# A minibinder interface with a Stenotrophomonas BLUF domain-containing protein

The target is a BLUF domain-containing protein from an unclassified Stenotrophomonas. The site considered here comprises one face of a helix and the loops around it.

Target sequence: MPIRAIAYTSSASPGLSLASVQDFVRKAAAFNMQAGVTGVLLSDGERFFQYIEGPEDGLSVAFARVIHSEAHTDIIELGRARTGGRHFPYWSMRVLSTDERDISKLVASAWDSFALRPVREEQTLPTGVEELSQIVLPHVMGGLSISVPSQP

The starting design is a helical minibinder of 90 residues: SFMEELMQIMTILQIFKRYLLTKVGDEKLAKDVKKLIKELDKAGDNKKKIRKVIKKLKKAKKREEAKGKKGAKSAEIIQKIIEFLEKLAQ

Predicted complex (target, then binder):
């Protein structure tokens, strides 16, 4: 079955407590696990960036839950396409703290394709998937990871 | 839990494989990393099998170090993955 993905940004709702963010993430991770959806969420304290991937039916329902969540507003879809495979296959929802420059780079990136490019292509700016991978790698190599989903 | 941490490490290896394919162009090492991910998946919580993967990673690290500058970043990433797996397999 083909894997599809959605990337989006949003604004964190005003006055959102840490406990409410943690509860939102926990519920999303539990649902994603049951729906076969994997992904990553970045937060700079003001905005969210989220990349989710999975089979079309699970992904559609997961994104509908995102749209109706009170945790954020001003949702902007950056792209939606087939991925050719999972980029984050073992994370039902991995949450990372990042700075605003990383989210701005992701917004400025190309999201018309989620496939990996061959190294031999002419030098071009990174795609959104390539930029996301570069942002995520040092966070996980830093040794301290916050695992939010622990239960289905 | 043990399995949650193992799954995190396997995702890090997937990200490293992607870096090898898209930034370095080292298809041979990327293929080796793909095999190691499969070995870890099969190992589950079997610490002896995880230690075998650690030994293979140590050999891969030495090969990358022998490349000098060209392999230095990959060797650094492999070393961090070894550290994660060693803590898990204690």

All structures and effects below come from computational prediction, and none has been measured. Each step edits the baseline, the best design up to that point, and is compared with it. Edits always refer to binder residues.

## The binder's first helix and adjoining loop

In step 1, the M10W variant is predicted to lose affinity for the target. The edit puts a bulky indole on the first helix. Neither the starting design nor the variant can be placed reliably on the target, so contacts cannot explain the loss. Methionine stays.

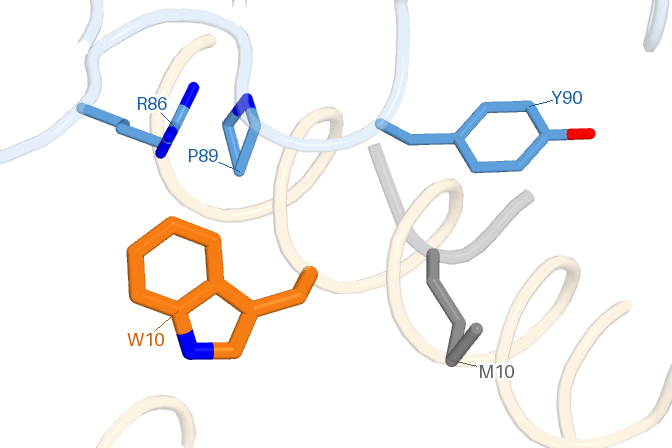
M10W is shown with the old side chain in gray, the new one in orange, and target R86, P89 and Y90 in blue. Here and below, any dashes link polar atoms that lie close in one sampled model; the text goes by what most predictions agree on, which may be fewer bonds.

Should the binder carry M7W, as in step 2, its predicted affinity holds roughly steady. The tryptophan rests against target Y90, whereas the baseline has no dependable placement. Aromatic rings often pair well, but this pairing brings no clear advantage and is not retained.

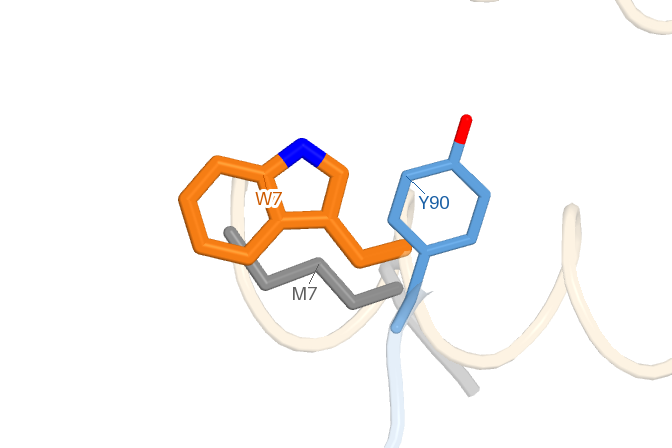
M7W is shown with target Y90.

Under G25Q in step 3, computed affinity is about unchanged. Glutamine adds a polar side chain at a loop position that had none, but the binder's position on the target remains uncertain. The starting design is still the baseline.

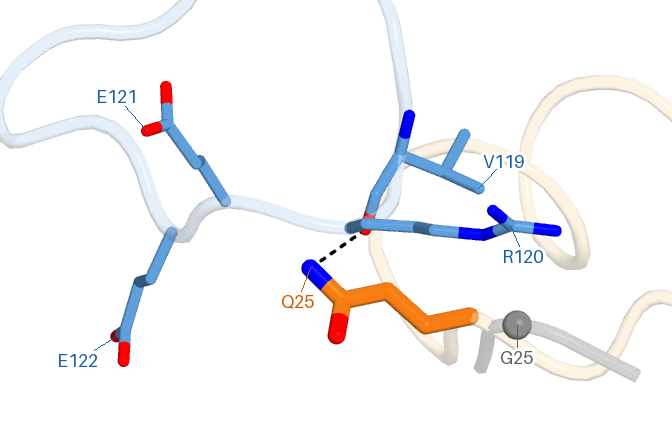
G25Q appears with target V119, R120, E121 and E122.

## The target helix and its surroundings

In step 4, I15L is expected to raise affinity for the target. The binder now takes a defined position, with L15 of its first helix lying against S133, V136 and L137 of the target helix. Leucine matches isoleucine in size but branches farther from the backbone, which probably suits both this largely nonpolar surface and the binder's own helix. I15L enters the baseline.

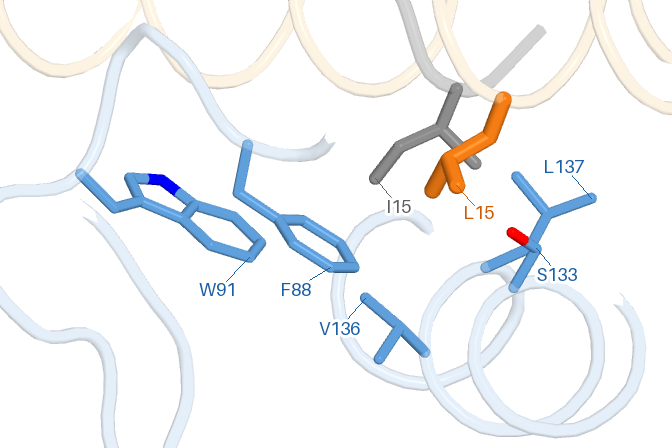
I15L is drawn with target F88, W91, S133, V136 and L137.

Step 5 introduces I12F, predicted to be on par with the baseline. Binder I12 touches target V140 and M141, and phenylalanine extends this to L137. Binder L15 also reaches target V140, while binder K80 leaves target M141. These changes may offset each other, and the edit is set aside.

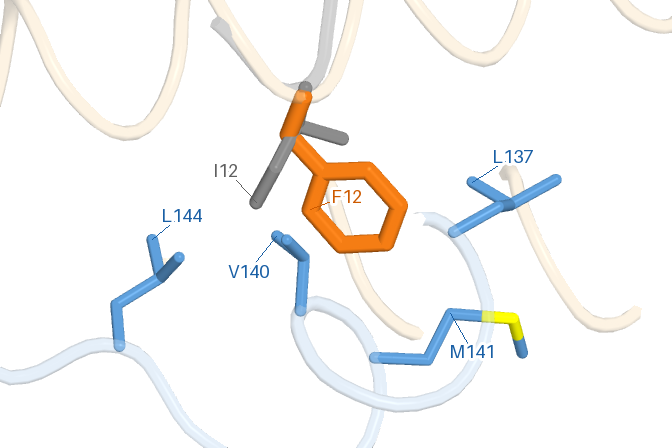
I12F appears with target L137, V140, M141 and L144.

With Q14K and K23N in place in step 6, the target is predicted to be engaged less well than by the baseline. Beforehand, binder Q14 grazes target P89 and Y90, and binder K23 lies against target Q134. The variant has no reliable placement. Moving a positive charge along the first helix may be unfavorable, but the effects of the two edits cannot be separated. Both are dropped.

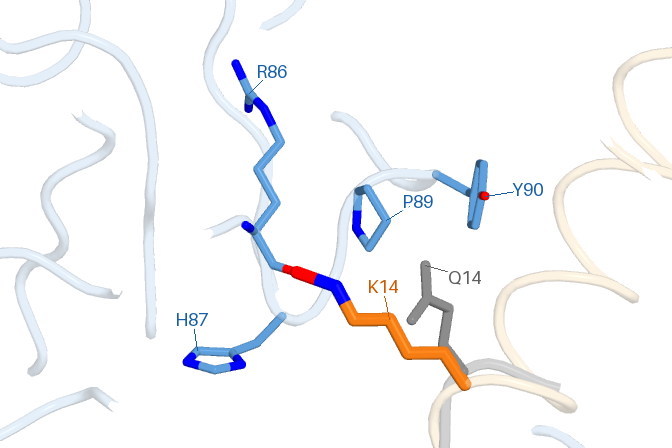
Q14K is shown with target R86, H87, P89 and Y90.

In step 7, the variant with I12V and K23Q is predicted to keep about the baseline's affinity. The shorter valine retains target V140 but gives up M141, and binder Q23 meets target Q134 as the lysine did. In this combination, neither the reach of isoleucine nor the charge of lysine seems essential. The baseline is unchanged.

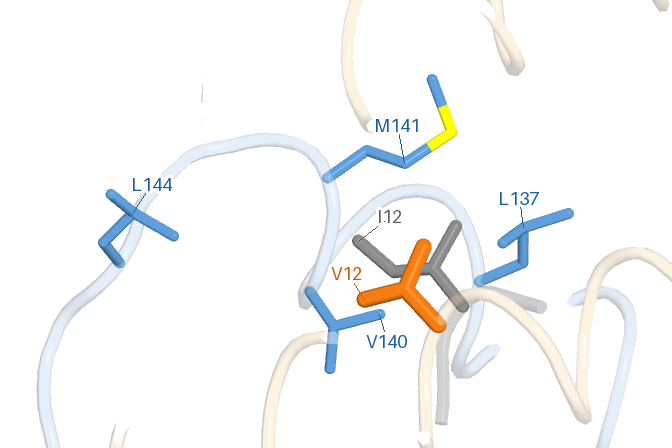
I12V is drawn with target L137, V140, M141 and L144.

Should the binder carry L15V, as in step 8, its modelled affinity falls. Leucine covers target S133, V136 and L137, whereas the valine variant lacks a well-defined position. Valine is shorter and, like the original isoleucine, branches next to the backbone, suggesting that this site needs leucine's shape as well as its hydrophobicity. Leucine stays.

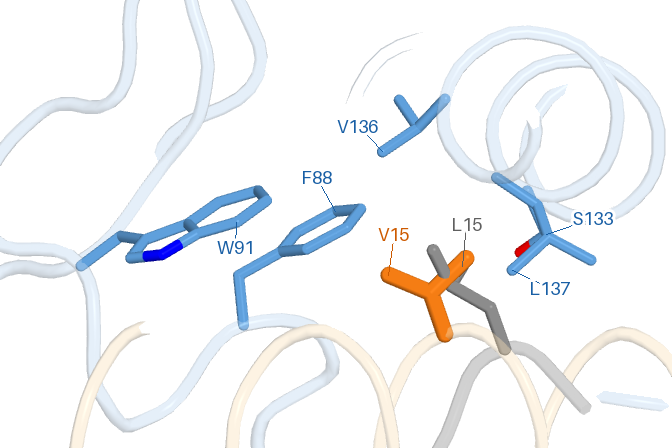
L15V appears with target F88, W91, S133, V136 and L137.

## Where the target's loops meet its helix

Under T11Q and D41E in step 9, predicted affinity goes up. Binder T11 touches only target W91, while Q11 lies against F88, Y90 and W91 and hydrogen bonds to the target backbone at H87 and Y90. On the binder's second helix, D41 has no persistent partner, but the longer E41 touches and hydrogen bonds to target Y90.

Elsewhere, binder R18 gains a hydrogen bond to the backbone of target R86, and binder F84 meets target G143. Binder L15 and T22 lose target V136 and E130, respectively. The longer polar side chains plausibly help by reaching the target's aromatic loop, although this step cannot credit either alone. Both edits join the baseline.

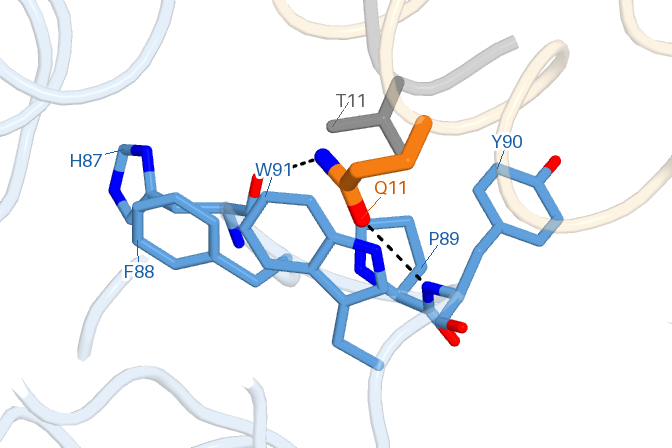
T11Q is shown with target H87, F88, P89, Y90 and W91.

In step 10, L15R with I77V is expected to lower affinity sharply. In the baseline, binder L15 sits against target S133 and L137, and I77 on the binder's fourth helix meets target M141. The variant cannot be positioned with confidence. Forcing a charge onto a mostly nonpolar surface is a likely cause, though shortening residue 77 may contribute. Neither edit is kept.

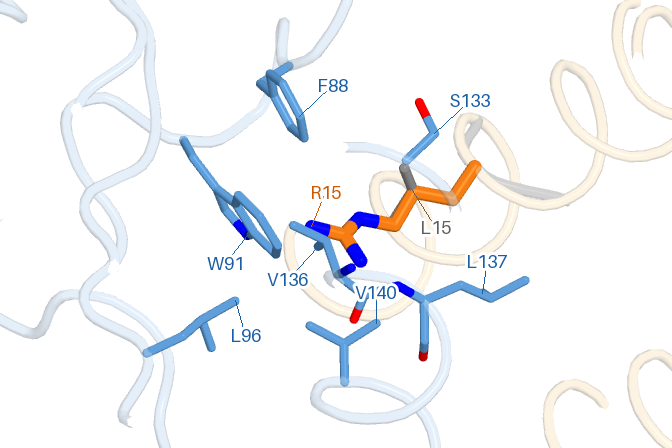
L15R, with the variant overlaid on the earlier design's pose, appears with target F88, W91, S133, V136 and L137.

Step 11 introduces R18I, predicted to give a far better binder than the baseline. The arginine, on the first helix, lies against target H87 and L116 and hydrogen bonds to H87 and the backbone of R86. Isoleucine gives up those bonds but still touches H87 and L116. Binder L15 also gains target F88, and binder T22 recovers target E130.

A compact nonpolar side chain probably fits between the histidine ring and the leucine better than a long, flexible one that is costly to strip of water. Hydrogen bonds alone are thus a poor guide to a residue's value. R18I is carried forward.

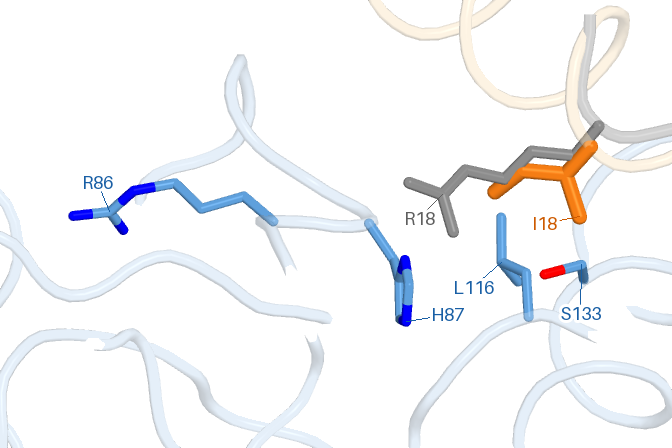
R18I is drawn with target R86, H87, L116 and S133.

## The rim and center of the interface

With E27G in place in step 12, the target is predicted to be engaged about as well as by the baseline. E27, on the binder's second helix, only brushes target P118, and glycine makes no lasting contact. There appears to be little to lose here, and the baseline keeps glutamate.

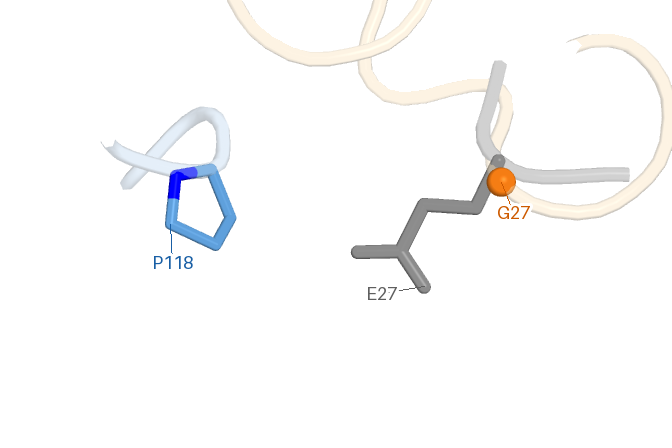
E27G is shown with target P118.

In step 13, the F84P variant is expected to roughly match the baseline's affinity. Phenylalanine touches target I146, and proline touches L144 instead. Proline usually disrupts helices, but this position lies near the end of the binder's fourth helix, where distortion may matter less. The edit is not adopted.

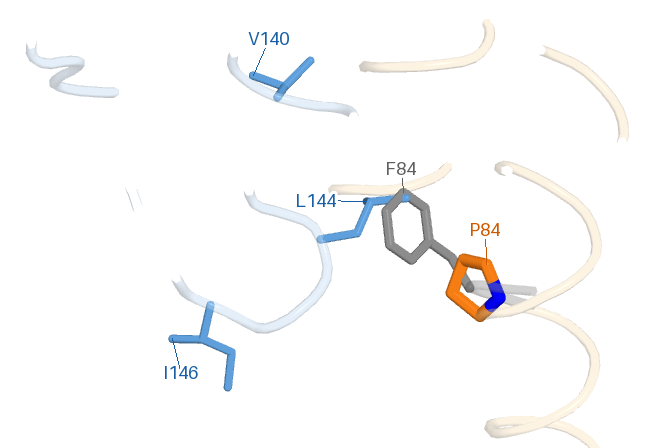
F84P appears with target V140, L144 and I146.

Should the binder carry E4D, as in step 14, its computed affinity stays about level. The edit shortens an acidic side chain early in the first helix. Neither residue contacts the target consistently, which fits the neutral result, and the baseline stands.

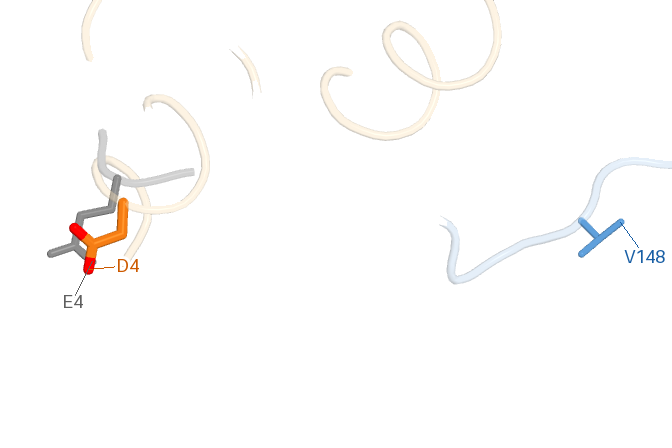
E4D is drawn with target V148.

Under L15Y and F16V in step 15, predicted affinity drops steeply. Binder L15 spans target F88, S133, V136 and L137, but tyrosine keeps only S133 and L137. Binder F16 skims target L137, while valine has no regular partner. Binder I18 also loses target H87, although binder Q8 gains target L144 and binder L21 gains target L116 and P118.

The large tyrosine may shift the first helix out of its seat, but a contribution from F16V cannot be excluded. Both edits are discarded.

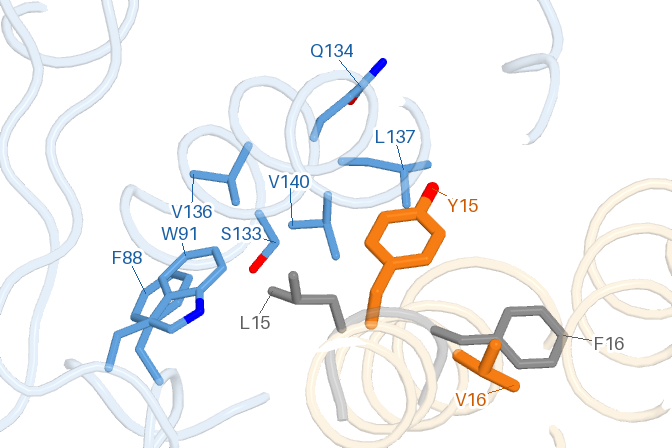
L15Y and F16V are shown with target F88, W91, S133, V136 and L137.

In step 16, E4M is expected to leave affinity essentially intact. Glutamate has no stable contact here, and methionine only glances off S150 and Q151 near the end of the target chain. Such marginal contact seems to add little, and the edit is not kept.

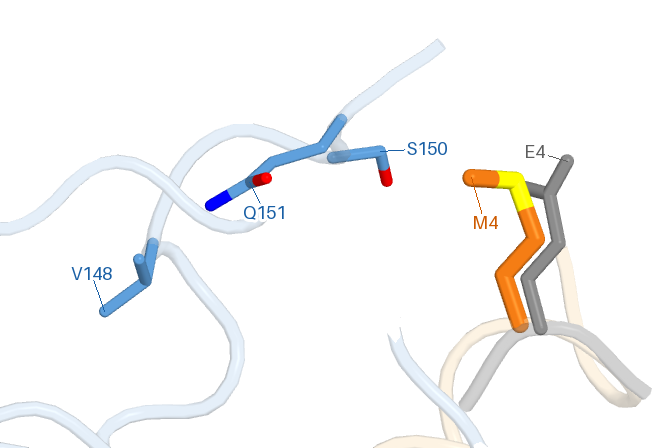
E4M appears with target V148, S150 and Q151.

Step 17 introduces Q11V, predicted to give a far poorer binder than the baseline. Valine still touches target Y90 and W91, but it loses F88 and the hydrogen bonds to the backbone of H87 and Y90. Binder I18 also parts from target H87. This single edit isolates the importance of glutamine, whose amide probably reaches backbone groups that the shorter valine and threonine cannot engage. Glutamine stays.

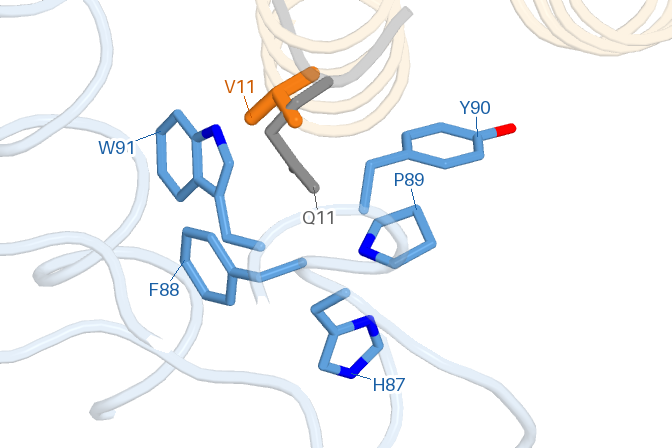
Q11V is drawn with target H87, F88, P89, Y90 and W91.

With I81T in place in step 18, modelled engagement of the target is about the same as for the baseline. Neither side chain at this fourth-helix position holds a contact with the target, so the added polarity probably has little bearing on the interface. The edit is not retained.

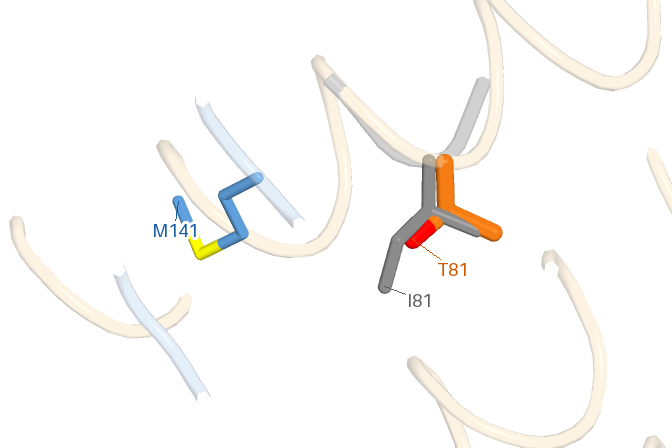
I81T is shown with target M141.

## The interface as a whole

The best design is the baseline established in step 11, carrying T11Q, I15L, R18I and D41E. It is predicted to bind far better than the starting design, and its interface is modelled with confidence.

Its sequence is: SFMEELMQIMQILQLFKIYLLTKVGDEKLAKDVKKLIKELEKAGDNKKKIRKVIKKLKKAKKREEAKGKKGAKSAEIIQKIIEFLEKLAQ

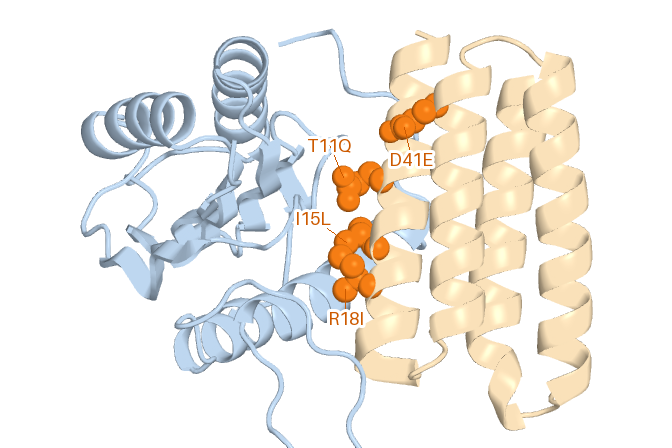
The final complex is shown with the target in pale blue, the binder in pale orange, and side chains that differ from the start as orange spheres.

The predictions favor a binder whose first helix bridges the target's H87 to W91 loop and the target helix around L137, with binder positions 11, 15 and 18 carrying the interface. Position 11 favors glutamine, which hydrogen bonds to the loop backbone while lying among its aromatic rings. Position 15 favors leucine, seated against target F88, S133, V136 and L137. Position 18 favors nonpolar isoleucine over arginine beside target H87 and L116.

Around this core, binder Q8 hydrogen bonds to target W91 and R94, and binder M7, M10, I37 and E41 gather around target Y90, although the separate value of E41 is untested. Binder positions 4, 12, 27, 81 and 84 tolerate the edits tried without predicted benefit. The predictions argue against short, branched side chains at position 11 and against isoleucine or valine at position 15. On the less direct evidence of paired edits, they also disfavor a charged or bulky aromatic residue at position 15.